The starting design is a 76-residue minibinder modelled against an Fe2OG dioxygenase domain-containing protein from Pentapetalae. Its first strand pairs with a target strand, and its helix rests alongside.

Target sequence: MLFESYDIQKYYDSHIESTTYLLRLLKHRGPKANEDNVAIPPHTDKSFFTILHQNEVDGLHVKTKDGQWIAVEFPPSSFVVMAGDACMGWTNDRVCSPHHRVIMTGEQTRYSMALFSFVSKLIQAPEELVDDEHPLRYKPFDQVELLKYYHTEEGHQAENTVKAFCGI

Starting binder sequence: MKKRDVLSIIIDLMINRNPDGELEVEITVEAKYRDDNGNPHTETESFNASVDLGELEELLEKLFEKMDEVMDAMVQ

Predicted complex (target, then binder):
Amino acid sequence: MLFESYDIQKYYDSHIESTTYLLRLLKHRGPKANEDNVAIPPHTDKSFFTILHQNEVDGLHVKTKDGQWIAVEFPPSSFVVMAGDACMGWTNDRVCSPHHRVIMTGEQTRYSMALFSFVSKLIQAPEELVDDEHPLRYKPFDQVELLKYYHTEEGHQAENTVKAFCGI
Amino acid sequence: MKKRDVLSIIIDLMINRNPDGELEVEITVEAKYRDDNGNPHTETESFNASVDLGELEELLEKLFEKMDEVMDAMVQ
């Protein structure tokens, strides 16, 4: 759908062939009364796409452009799809990589599953996505190197890791 | 006899295709817990396997069952 919406279907097969996946299964017990309730601190994903699923125990918050945190509800049998930093870079900022966190407020155990996709080739916006209204915003970058940068003090402190790492 | 206070379990499966078309899966298990004195610990173990899709499905089913077993042990 992303590839079809932007008339760039020719990249689809190459993208699929170069994709590596990380499947994360997470079990997190509910916080005790005197414990910190931040299960996952604020961050953006360094993936291309992230697909999330959870049990009935909520906790996912997404940060709006206005800087406000909103709680994301998961209807039964639903999935949440988020773009990662690689997708934001590849689409030349047409798709946002949202900041998110997990805050647990009850005693119930939360189970979650995340599917992360990573592209092994350099992330470089297709020329079709660069025009006068969308000038090229990022140098070509590698997702592994972006992740390494994120783990430095400078990268961790950056409001927008991908912009700090490879912004033009 | 006290049980460990398990805070979280993460199971990561890094899935790659190898040249012959099978899947190479690196499995990392991270457990965070508090010992009897309340001190935090992290244990990590890694495993590698070469599997087809059917074997991966069976692996995932086992991993889901194992997570439930850890929870049951916590209640004991």

Binder L7, I9, I11, L13 and I15 form backbone hydrogen bonds with target R29, K27, L25, L23 and Y21, respectively. Binder D5 makes salt bridges with target R29 and K32, and binder D12 with target R24. From the helix, L60, F64 and M67 cover a largely hydrophobic target patch that includes L23, L25 and Y111. All structures and outcomes here come from computation, and none has been measured. Each candidate mutates the incumbent, the best binder up to that point.

The first candidate changes the binder by M71E, with no net effect on predicted binding. The methionine, in the loop after the helix, has no persistent target contact, whereas the glutamate forms a salt bridge with target K27. Binder L13 also gains packing against target L25, and binder D68 a hydrogen bond to target Y111. These additions bring no evident benefit, and the starting design remains the incumbent.

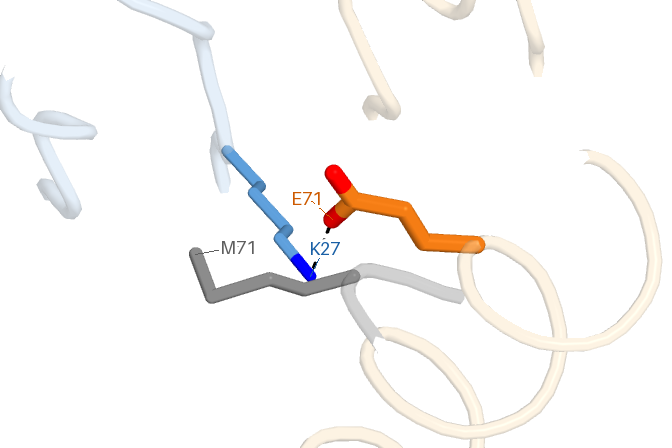
M71E near target K27, with the old binder laid onto the new pose; in close-ups the old side chain is gray, the new one orange and target residues blue. The close-ups each come from a single predicted structure, whose polar contacts are dashed; only those that persist from model to model count as bonds in the text.

Introduced into the incumbent, L13F and I15T produce a predicted loss in binding. Both strand positions keep their backbone pairing. The phenylalanine adds packing against target L23 and L25, and the threonine adds a hydrogen bond to the backbone of target Y21. The contacts do not explain the loss, which cannot be assigned to either mutation alone.

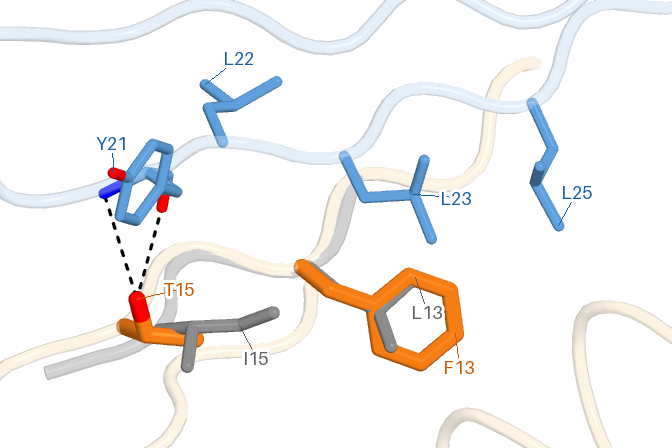
L13F and I15T beside target Y21, L22, L23 and L25.

Introducing L60F and M67F is expected to lower binding. In the incumbent's helix, L60 rests on target L23, and M67 lies against target L25, L26, K27 and Y111. Neither phenylalanine holds a lasting contact. Rigid rings may fit poorly where aliphatic chains adapt to the surface, although the two effects are not separated.

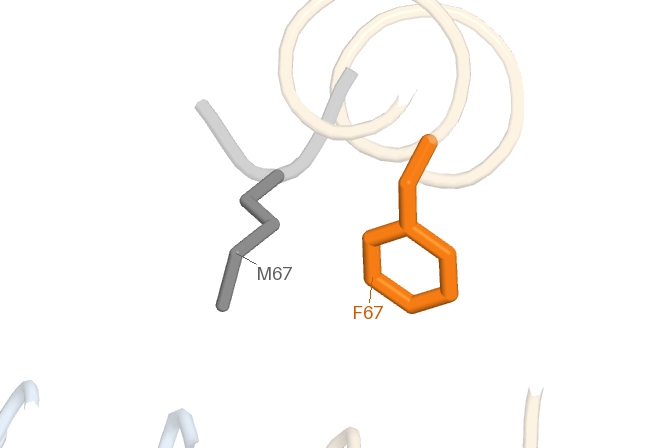
M67F with the old binder laid onto the new pose, where no target residue is near enough to be drawn.

The candidate carrying L63I and F64W comes out level with the incumbent in the prediction. Binder L63 only grazes target L25, while the isoleucine packs against it, and the tryptophan keeps the phenylalanine's contacts with target L25 and M113. This part of the helix appears to tolerate a hydrophobic pair of different shape, but neither mutation is retained.

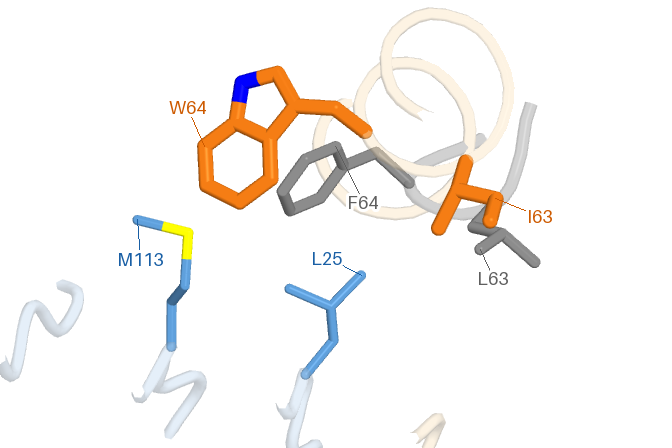
L63I and F64W with target L25 and M113.

Following D5S and N16Y, predicted binding is reduced. At one end of the binder strand, serine replaces the salt bridges to target R29 and K32 with hydrogen bonds, while removing a like charge near target E35. At the other, tyrosine gives up the asparagine's hydrogen bond to target T20 and hardly reaches that residue. Weaker polar anchoring at either end could account for the decline.

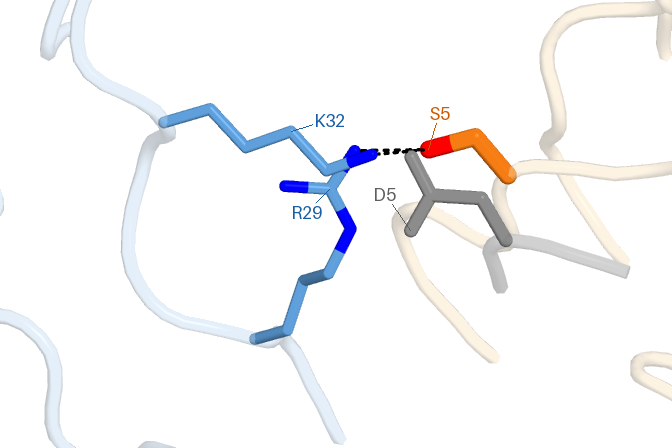
D5S with target R29 and K32.

When the binder is changed by M14L, no net effect on binding is predicted. Leucine lies against target T20 and L22 just as methionine does, suggesting that either hydrophobic side chain serves at this strand position. The incumbent stays.

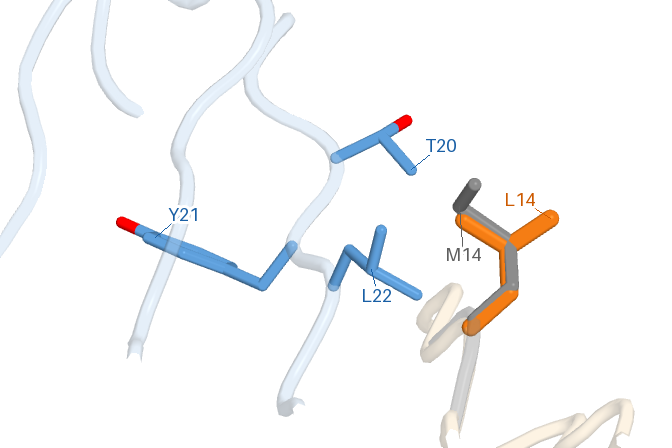
M14L beside target T20, Y21 and L22.

Introduced together, M71E and A73E produce a predicted gain in binding. Neither original loop residue engages the target consistently. E71 makes no stable contact this time, and E73 just brushes target K32. Elsewhere, binder L13 gains packing on target L25, binder D68 a hydrogen bond to target Y111, and binder M67 a backbone hydrogen bond to target K27.

Because M71E alone is neutral, the gain seems to need A73E, by itself or in combination. Added negative charge near the target's basic K27, R29 and K32 is a plausible reason. This candidate becomes the incumbent.

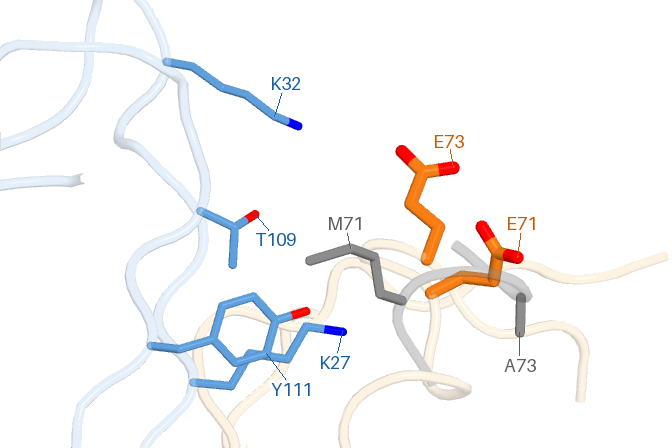
M71E and A73E with target K27, K32, T109 and Y111.

Introducing I10V and L13S is predicted to lower binding. Valine still lies against target R24 and L26, but serine keeps only the backbone pairing with target L23 and loses the leucine's contact with target L25. Binder I11 also leaves that residue, and the hydrogen bonds from binder M67 and D68 disappear. A small polar side chain may cover the hydrophobic patch poorly, though the valine could contribute too.

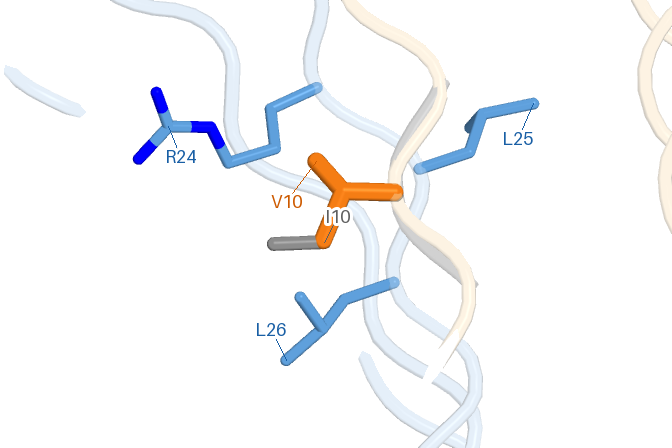
I10V with target R24, L25 and L26.

With L63Q, the binder is computed to fall far behind the incumbent. The leucine has only marginal contact with target L25, and the glutamine has no persistent target contact. However, binder I11 and L13 both lose their packing on target L25, and binder L60 comes away from target L23. Since isoleucine is tolerated here alongside F64W, position 63 probably needs a hydrophobic residue to support the junction of helix, strand and target.

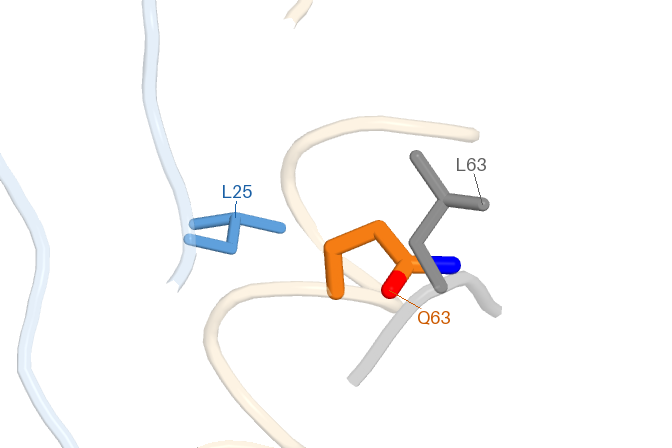
L63Q near target L25.

Following I10M, modelled binding is reduced. Methionine contacts the same target residues as isoleucine, R24 and L26. Binder I11 and L13 lose their packing on target L25, while binder L63 gains it and binder D68 forms a salt bridge with target K27. Isoleucine's β-branched shape favors strand geometry and may hold its neighbors in place better than a flexible chain.

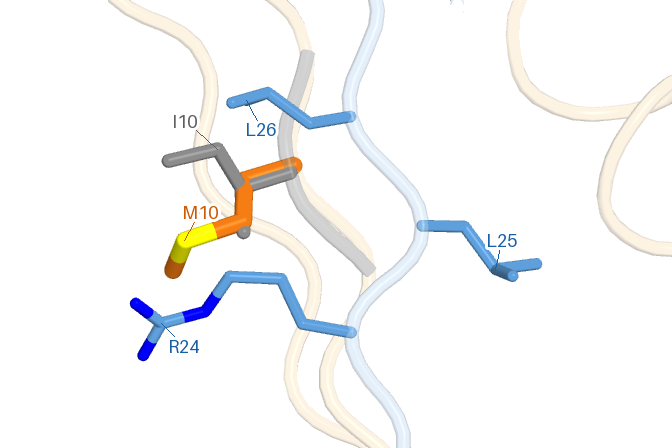
I10M with target R24, L25 and L26.

The binder is next changed by L13I, and the predicted result is impairment. Isoleucine preserves the backbone pairing and the contact with target L25, and adds packing on target L23. Binder M67 loses its backbone hydrogen bond to target K27, which binder D68 now engages through a salt bridge. The local contacts offer no clear cause, but as with phenylalanine here, touching more of the target does not ensure a better result.

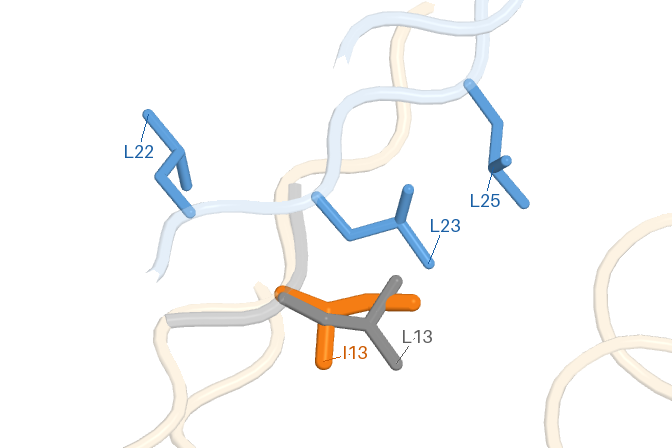
L13I beside target L22, L23 and L25.

Introduced into the incumbent, I10F produces a large loss in predicted binding. The ring still meets target R24 and L26, but binder I11 loses its packing on target L25 and binder M67 its backbone hydrogen bond to target K27. The salt bridge from binder D68 to target K27 appears again. Taken with I10M, this suggests that position 10 needs a compact, branched shape as well as hydrophobicity.

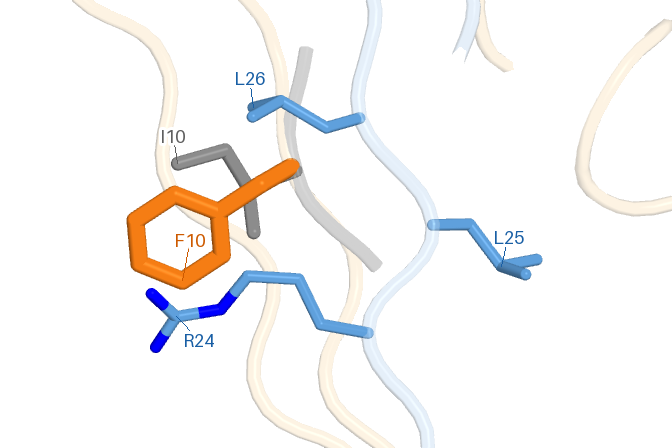
I10F with target R24, L25 and L26.

Introducing D12Y and E73K is expected to lower binding sharply. Tyrosine keeps the aspartate's packing against target L22 and R24 but cannot form its salt bridge with the arginine. In the binder loop, lysine loses the glutamate's light contact with target K32. Both mutations remove negative charge near basic target residues, a likely cause, although their shares are unresolved.

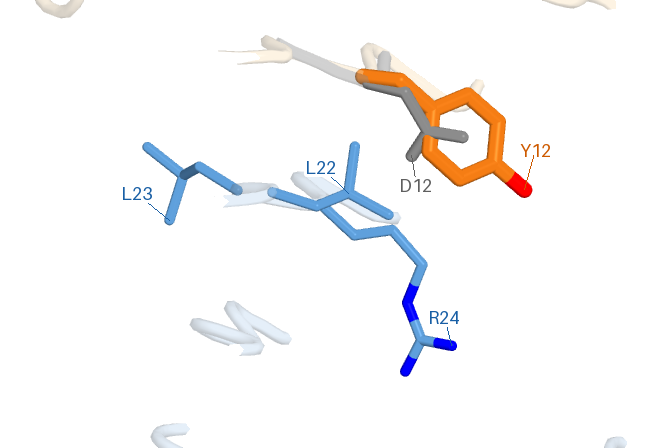
D12Y beside target L22, L23 and R24.

The candidate carrying D68M comes out ahead of the incumbent in the prediction. At this helix position, the aspartate's hydrogen bond to target Y111 gives way to methionine packing against the same residue, while binder L13 and F64 lose contact with target L25. A flexible, sulfur-containing chain suits an aromatic ring and may avoid the cost of partly burying a charge. This candidate becomes the incumbent.

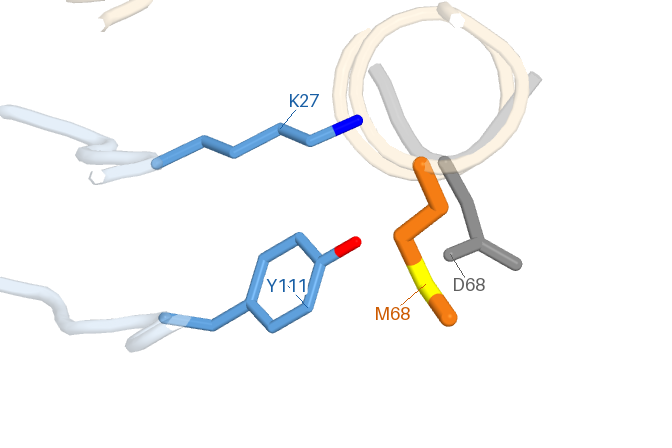
D68M with target K27 and Y111.

Following I10H and I11L, predicted binding is reduced. Histidine keeps the contact with target L26 but loses the one with target R24. Leucine retains the backbone pairing with target L25 and packs against it, and binder M68 gains a backbone hydrogen bond to target K27. The result fits the earlier preference for isoleucine at position 10, but I11L may share responsibility, and neither is kept.

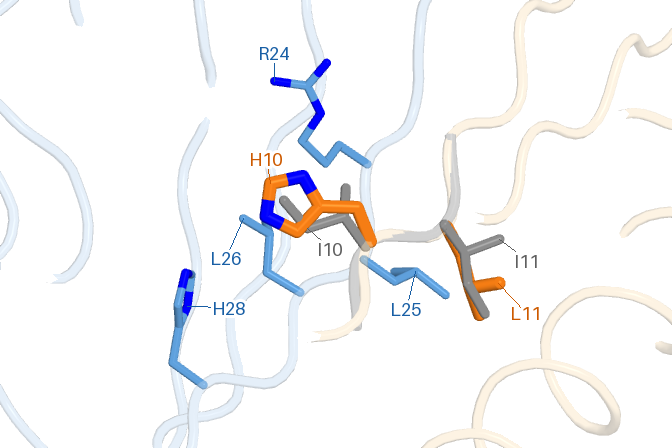
I10H and I11L with target R24, L25, L26 and H28.

The best design overall carries D68M, M71E and A73E. It is predicted to bind far better than the starting design, and its interface is modelled with confidence. The strand pairing persists, binder F64 and M68 both rest on target Y111, and binder E73 now forms a salt bridge with target K32.

Final binder sequence: MKKRDVLSIIIDLMINRNPDGELEVEITVEAKYRDDNGNPHTETESFNASVDLGELEELLEKLFEKMMEVEDEMVQ

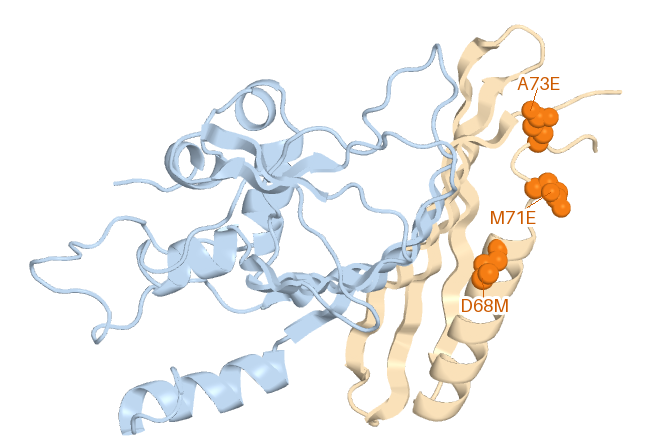
The final complex, with the target pale blue, the binder pale orange and side chains that differ from the start as orange spheres.

For this target, the predictions favor a binder strand paired along target Y21 to R29, with isoleucine at binder position 10, leucine at 13, and methionine or leucine at 14. On the helix, they favor a hydrophobic residue at 63, leucine at 60 and methionine at 67, with a large aromatic at 64 and methionine at 68 against target Y111. Acidic residues at binder positions 5, 12 and 73 complement target R24, R29 and K32, although that evidence comes from paired mutations.

The predictions disfavor methionine and especially phenylalanine at position 10, glutamine at 63, phenylalanines together at 60 and 67, and loss of the acidic contacts. Added contacts alone are a poor guide, since a salt bridge to target K27 appears only in candidates predicted to be level or worse.